Fitting a minibinder to the bacterial protein GXP67_01665

An isoleucine sits on a strand of the bacterial UPF0311 protein GXP67_01665, a hydrophobic side chain at a site rich in threonine and glycine. This protein is our target, and our 69-residue starting minibinder meets that isoleucine with both a strand and a helix.

Target sequence: MAYKSPKLEFAFEATITLSHIYEIGETAYGKRRIIPITGGTFHGPAIKGIILPGGADYQLIRKDGVAELEAKYALQADDGTLIYIINKGLRHGPEQVMKRLAAGEEVDPKTYYFRTSPAFEVIPGPHDWLTRSVFIGEGIRRKDSVEVRFWQVV

Starting binder: MRKPIQVYPDRDAGVRIEVYGDPPTLVVYDIKKGDKVLKRKKLKKKPQEDKNFASKIWKIIEEQRKRRQ

The two are predicted to dock like this:
């Protein structure tokens, strides 16, 4: 029996700029890294704006090599509306691929897994559709940025 | 040298917009021409206090995208 999948509609794409990684090291929970966000831009058919500095990815690398991502930050839409986002996700791949990513190399995104499940908070208004749907993100890790394409599950 | 407090890139326009905090200054760099400065502007408000800042950034990006067409 074949099951039909839910439909996805493109919502917006973000480029999130990053700064120096603070390496906490091996904790009881895993390898902790804090990766500050310095800015970025986002745009799509229904919304565009900028990513505000001051957030970070509170990343945990598990002993099995899976990176648990949890980026918390604010967006400002071009009408001035502030939007809070928590973008949780997973990133993993073969050890050699992950070593290349850690070394700052550009790596083919098809060779690793990088998917997220964002949640948004915004006041009622033109952008509150972000709070009324489930979204998924497709991520690409660059040297000094992360690109995420967000899709609305419809 | 000052470090930017905010960074706003756009690949289609081939630019990187950097904001410096004291004094509040916006600089637009041409990524395709060795970070040549395209524009420099003193800001009246700090970006975090400007509800129109996203609109200002996107106006710059859209202007630069048109220049590249």
């Amino acid at each position: 029996m074949a099951y039909k999948s839910p439909k996805l509609e493109f919502a917006f794409e973000a480029t999130i700029t990053l700064s120096h990684i603070y390496e906490i090291g091996e904790t009881a929970y895993g390898k902790r890294r804090i990766i500050p966000i310095t800015g970025g831009t986002f745009h799509g058919p229904a919304i565009k704006g900028i990513i505000l500095p001051g957030g970070a990815d509170y990343q945990l690398i598990r002993k099995d090599g899976v990176a648990e991502l949890e980026a918390k930050y604010a967006l400002q839409a071009d009408d001035g509306t502030l939007i809070y986002i928590i973008n949780k996700g997973l990133r993993h791949g073969p050890e050699q691929v992950m070593k290349r990513l850690a070394a700052g190399e550009e790596v083919d995104p098809k060779t690793y897994y990088f998917r997220t499940s964002p949640a948004f908070e915004v006041i009622p208004g033109p952008h509150d559709w972000l709070t009324r749907s489930v979204f998924i993100g497709e991520g690409i890790r660059r040297k000094d940025s992360v690109e995420v394409r967000f899709w609305q599950v419809v | 040298m000052r470090k930017p407090i905010q960074v706003y890139p756009d690949r289609d326009a081939g630019v990187r917009i950097e904001v410096y905090g004291d004094p509040p200054t916006l600089v637009v760099y041409d990524i395709k021409k060795g970070d040549k400065v395209l524009k420099r502007k003193k800001l009246k408000k700090k970006p975090q206090e400007d509800k129109n800042f996203a609109s200002k950034i996107w106006k710059i990006i859209e202007e630069q995208r048109k220049r590249r067409q």

Every structure and binding change here is a computer's prediction rather than a measurement.

The binder's first strand runs alongside target Thr38 through Thr41. Binder Tyr8, on that strand, joins Ala54 and Ile57 of the helix around target Ile50, while binder Trp58 and Glu62 reach target Lys48. A script picks changes to the binder, and each candidate is compared with the baseline, the best design so far.

Is V7S a stronger or weaker binder than the baseline?

Prediction: neither, it is about on par. Binder Val7 rests against target Thr17 and makes backbone hydrogen bonds with Thr38 and Gly40. Serine does the same, and binder Ala54 picks up a contact with target Gly49. Strand pairing uses main-chain atoms, which may explain why a small polar side chain is tolerated. The baseline keeps valine.

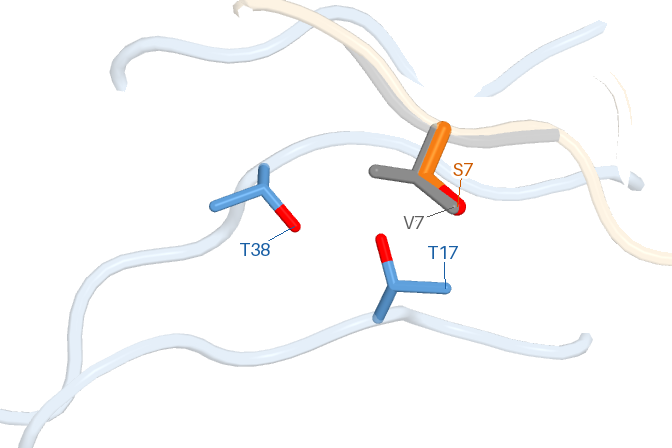
V7S beside target Thr17 and Thr38, with the old side chain gray, the new one orange and target residues blue. In every panel, a dashed line is a polar contact in that particular model; some don't hold up in repeat predictions, and the text doesn't count them.

Relative to the baseline, does P9A+F53Y+A54G bind more tightly or more loosely?

Prediction: far more loosely. In the baseline, binder Pro9 sits on target Thr17 and Gly40. On the helix, Ala54 nestles against target Ile50 and Gln76, which binder Phe53 only grazes. The candidate has no reliable modelled position on the target, and no single change can be blamed. All are discarded.

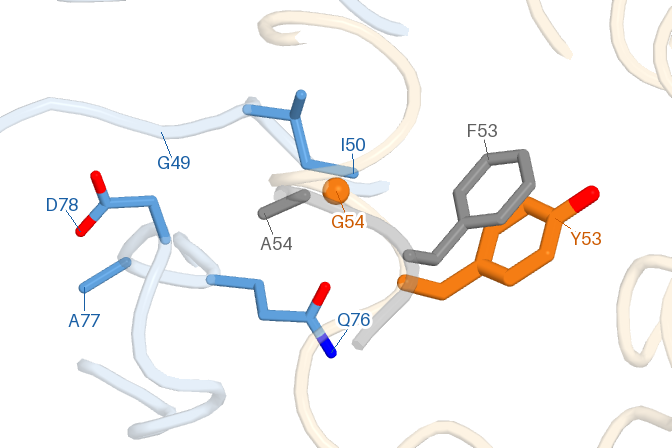
A54G and F53Y overlaid on the earlier design's pose, near target Gly49, Ile50 and Gln76.

Does R11K retain, exceed or fall short of the baseline's binding?

Prediction: it exceeds it. Arg11, in a binder loop, forms a salt bridge with target Glu147 but lies near the target's positive Arg142. Lysine stays near that like charge and shows no salt bridge in this model, so the contacts do not explain the gain. R11K enters the baseline.

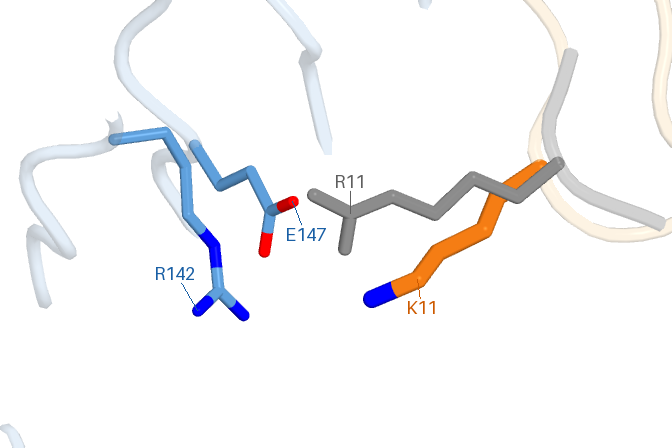
R11K with target Arg142 and Glu147.

If we introduce E62L, does binding go down?

Prediction: no, it holds steady. Glu62 on the binder helix pairs with the opposite charge of target Lys48, whereas leucine just brushes that lysine. The salt bridge seems dispensable, perhaps because water competes well for charged groups. Glutamate stays.

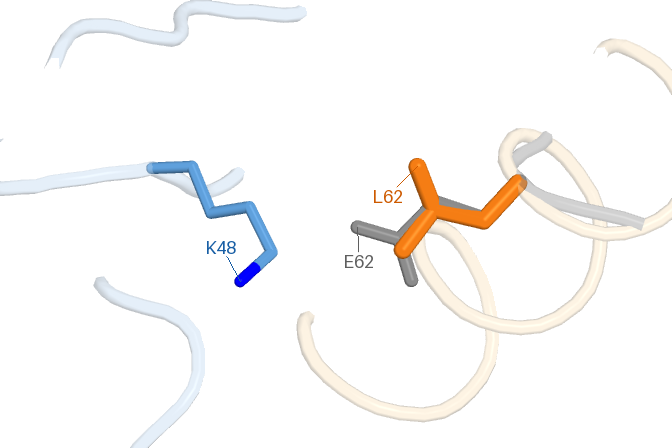
E62L next to target Lys48.

Should Q6L+P9E+I57A count as a gain in binding?

Prediction: no, it loses a great deal. These changes disturb separate patches: binder Gln6 on target Pro53, binder Pro9 on target Thr15, Thr17 and Gly40, and the helix's Ile57 on target Ile50. The resulting complex is too uncertain to show which matters most, and the baseline stands.

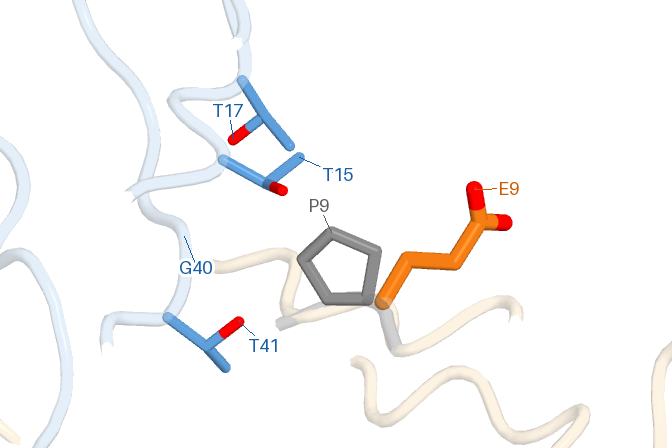
The P9E change among target Thr15, Thr17, Gly40 and Thr41.

Does E62K make a stronger or weaker binder than the baseline?

Prediction: weaker. The helix's new lysine lies against target Lys48, replacing a salt bridge with neighboring positive charges, and binder Pro9 loses touch with target Gly40. Since uncharged leucine is tolerated here, repulsion is a likelier cause than the missing bridge. The change is dropped.

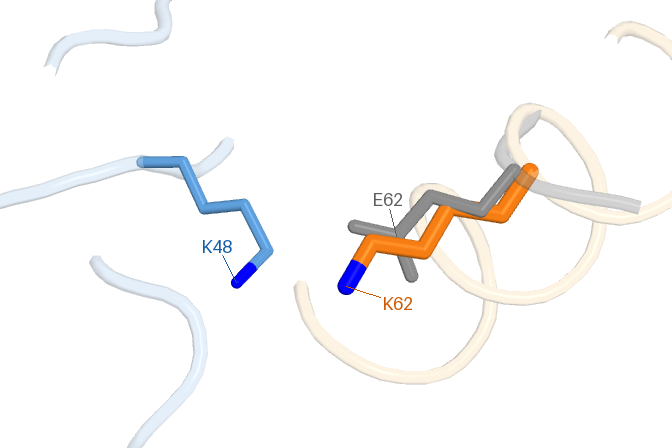
E62K next to target Lys48.

Is P9E alone a tighter or looser binder than the baseline?

Prediction: much looser. Binder Pro9 fits its ring against target Thr15, Thr17 and Gly40, and its backbone hydrogen-bonds to Thr41. Glutamate keeps only a faint touch on Thr41. A flexible, charged side chain appears to be a poor substitute for a compact ring on this uncharged patch. Proline stays.

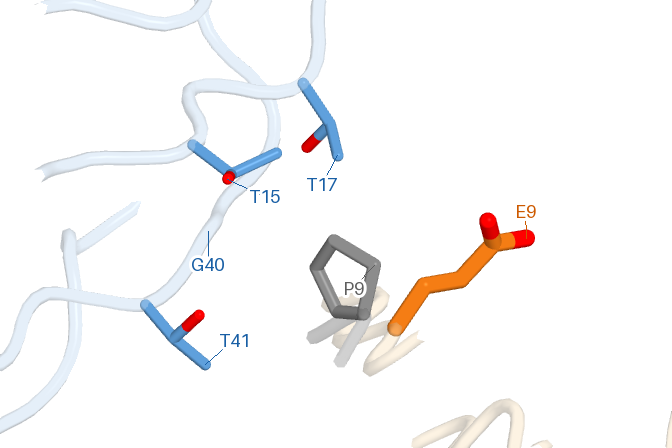
P9E with target Thr15, Thr17, Gly40 and Thr41.

Does V7I+I57V+R65Q match, exceed or fall short of the baseline?

Prediction: it exceeds it. On the binder strand, Ile7 preserves the contact with target Thr17 and the backbone pairing with Thr38 and Gly40. On the helix, the smaller Val57 still meets target Ile50, while Gln65 gives up arginine's glancing contact with target His43. These modest differences do not explain the gain or single out a change. All three carry forward.

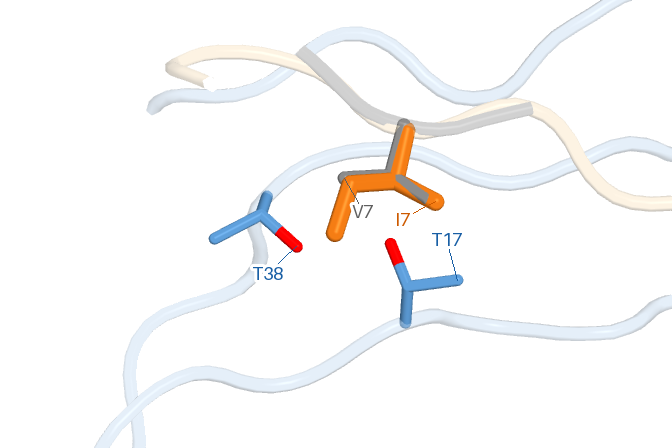
The V7I change beside target Thr17 and Thr38.

Does binding go down with Y8A?

Prediction: yes, it drops. Binder Tyr8 covers target Gly40 and Ile50, but alanine merely skims Thr41. Contacts shift along the strand too. Binder Ile5 takes over target Pro53 from Gln6, which now meets target Thr17, and binder Ile7 loses both Thr17 and its backbone bond to Thr38. A substantial side chain at position 8 may help keep the strand seated. The baseline is unchanged.

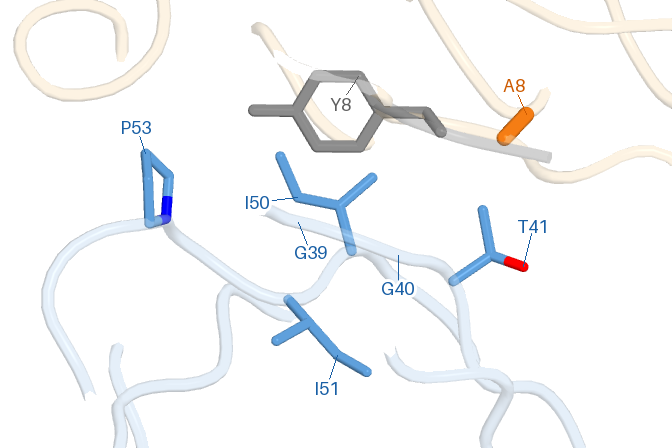
Y8A near target Gly40, Thr41, Ile50 and Pro53.

Is K51T+A54R+W58Y a gain-of-binding candidate?

Prediction: no, it loses heavily. Lys51, in a binder loop, has little contact to give up, but binder Ala54 sits against target Gly49, Ile50 and Gln76. Binder Trp58 lies across target His43, Lys48 and Gly49, hydrogen-bonding to the glycine's backbone. Arginine may be too large, and tyrosine may miss that bond, but with no dependable model of the complex these remain guesses. None is kept.

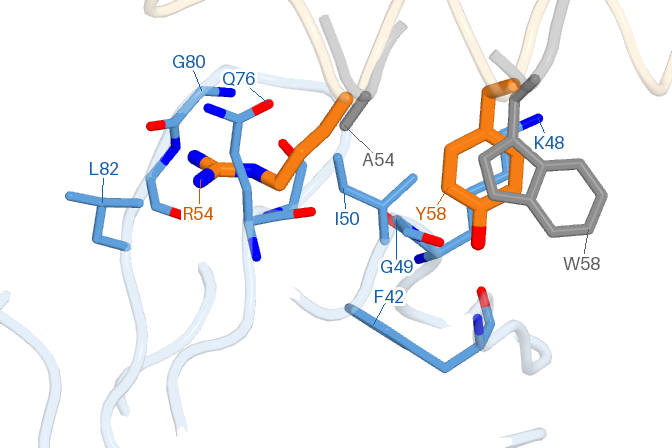
W58Y and A54R superimposed on the earlier design's pose, near target Lys48, Gly49, Ile50 and Gln76.

Is F53W stronger or weaker than the baseline?

Prediction: weaker. Either ring at this helix position only grazes target Ile50 and Gln76. Binder Tyr8 gains contact with target Thr41, but binder Asp50 loses its backbone hydrogen bond to target Gln76, and binder Ala54 leaves target Gly49. The larger ring may unsettle its neighbors without adding useful packing. Phenylalanine stays.

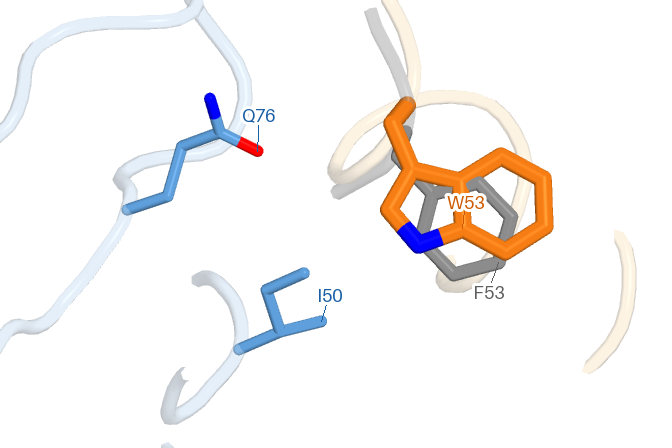
F53W with target Ile50 and Gln76.

Compared with the baseline, is K51L tighter or looser?

Prediction: looser. Like lysine, leucine in this binder loop hardly reaches target Gln76, Asp79 and Gly80, and binder Ala54 loses its contact with target Gly49. Lysine may better suit such a polar, acidic neighborhood, though the contacts offer little evidence. Lysine remains.

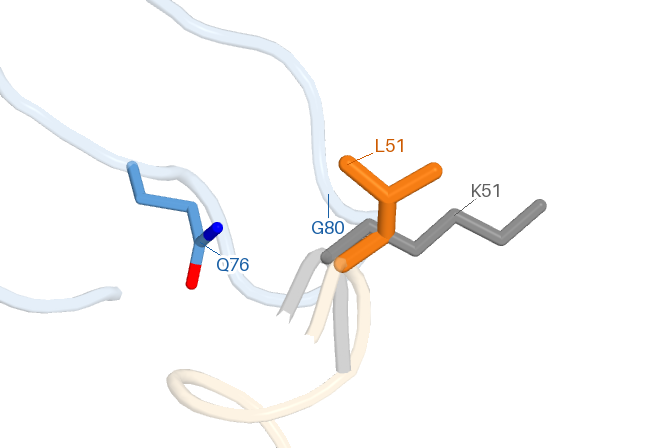
K51L with target Gln76 and Gly80.

Does Y8L retain, exceed or fall short of the baseline's binding?

Prediction: it exceeds it. Leucine keeps the strand's contact with target Ile50 and trades Gly40 for Thr41. Binder Gln6 also gains a hydrogen bond to the backbone of target Ile51. Together with the alanine result, this suggests that position 8 needs enough hydrophobic reach to meet Ile50, and that leucine fits better than an aromatic ring. Y8L joins the baseline.

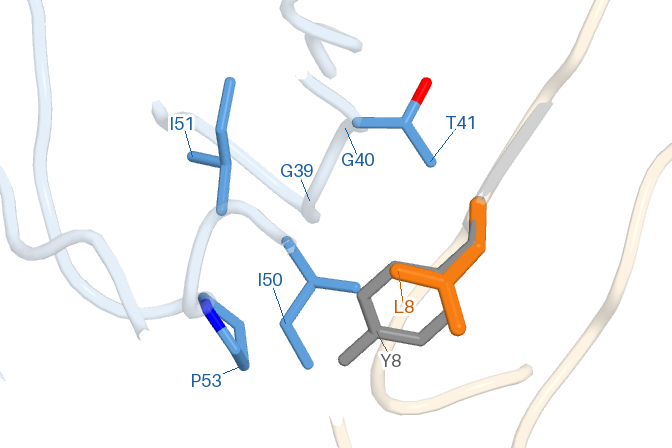
Y8L near target Gly40, Thr41, Ile50 and Ile51.

If we introduce I7N+A54L+E62P, does binding fall?

Prediction: yes, steeply. The changes affect binder Ile7 in the paired strand, Ala54 against target Ile50 and Gln76, and Glu62 opposite target Lys48. Asparagine generally favors strands less than isoleucine, leucine needs more room than alanine, and proline disrupts helices. Any could contribute, but the candidate cannot be placed with confidence. It is set aside.

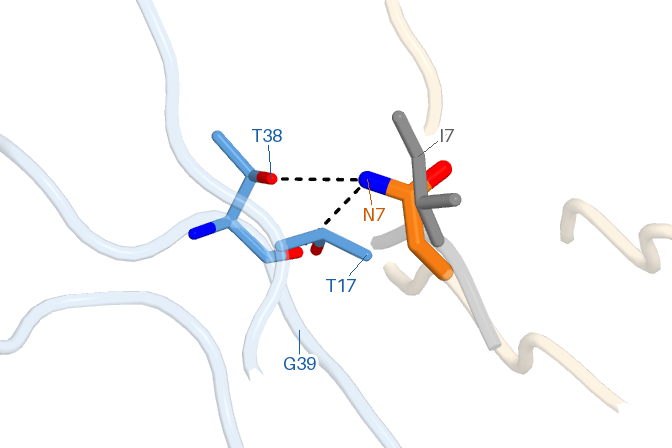
The I7N change beside target Thr17, Thr38 and Gly39.

Should I5P+A54V+V57I be considered a gain in binding?

Prediction: no, it is a large loss. Binder Val54 keeps target Ile50 and Gln76 and adds Gly49, Ala77 and Asp78, yet loses alanine's backbone hydrogen bond to Gln76. Binder Ile57 scarcely reaches target Ile50, and proline at strand position 5 gives up a light touch on target Pro53.

The hydrogen bonds from binder Gln6 and Asp50 also vanish, while binder Lys11 leaves target Arg142 and pairs with target Glu13. Extra bulk at position 54 may displace the helix, or proline may distort the strand. The causes cannot be separated, and the baseline stands.

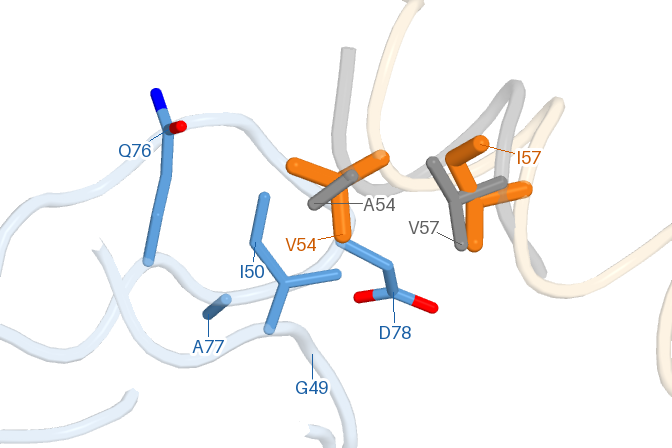
A54V and V57I with target Gly49, Ile50, Gln76, Ala77 and Asp78.

Is A54I+W58H+E62Y a stronger or weaker binder than the baseline?

Prediction: far weaker. All three changes lie on the binder helix. They add bulk facing target Ile50 and Gln76, shrink the ring over His43, Lys48 and Gly49, and remove the charge paired with Lys48. No trustworthy arrangement emerges, so crowding and lost packing are only plausible explanations. The changes are discarded.

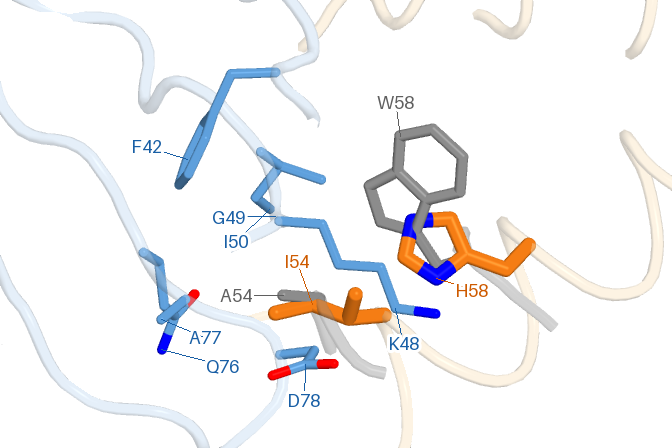
A54I and W58H near target Lys48, Gly49, Ile50 and Gln76.

The best design overall is V7I+Y8L+R11K+I57V+R65Q. It is predicted to bind far better than the start, and its interface is modelled with confidence.

Final binder: MRKPIQILPDKDAGVRIEVYGDPPTLVVYDIKKGDKVLKRKKLKKKPQEDKNFASKVWKIIEEQQKRRQ

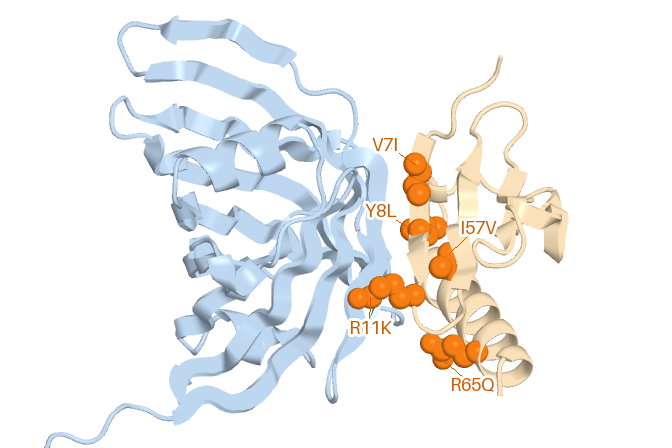
The final complex, with the target pale blue, the binder pale orange and side chains that differ from the start shown as orange spheres.

The predictions favor a binder strand that pairs with target Thr38 and Gly40, together with hydrophobic packing around target Ile50. On that strand, Gln6 bonds to the backbone of target Ile51, and position 7 accepts valine, serine or isoleucine. Position 8 prefers leucine to tyrosine, and tyrosine to alanine. At position 9, compact proline is strongly favored over glutamate.

On the binder helix, Phe53, Ala54 and Val57 gather around target Ile50, and Trp58 supplies a broad ring and a hydrogen bond to target Gly49. Every candidate replacing Ala54 or Trp58 fares much worse in the models, though always with other changes present, so keeping both is the cautious choice.

At the margins, the predictions favor lysine at binder positions 11 and 51, and in the final model Lys11 does form a salt bridge with target Glu147. Binder position 62 can be glutamate or leucine. The models argue against a positive charge there, against leucine at 51, and against enlarging the ring at 53 to tryptophan.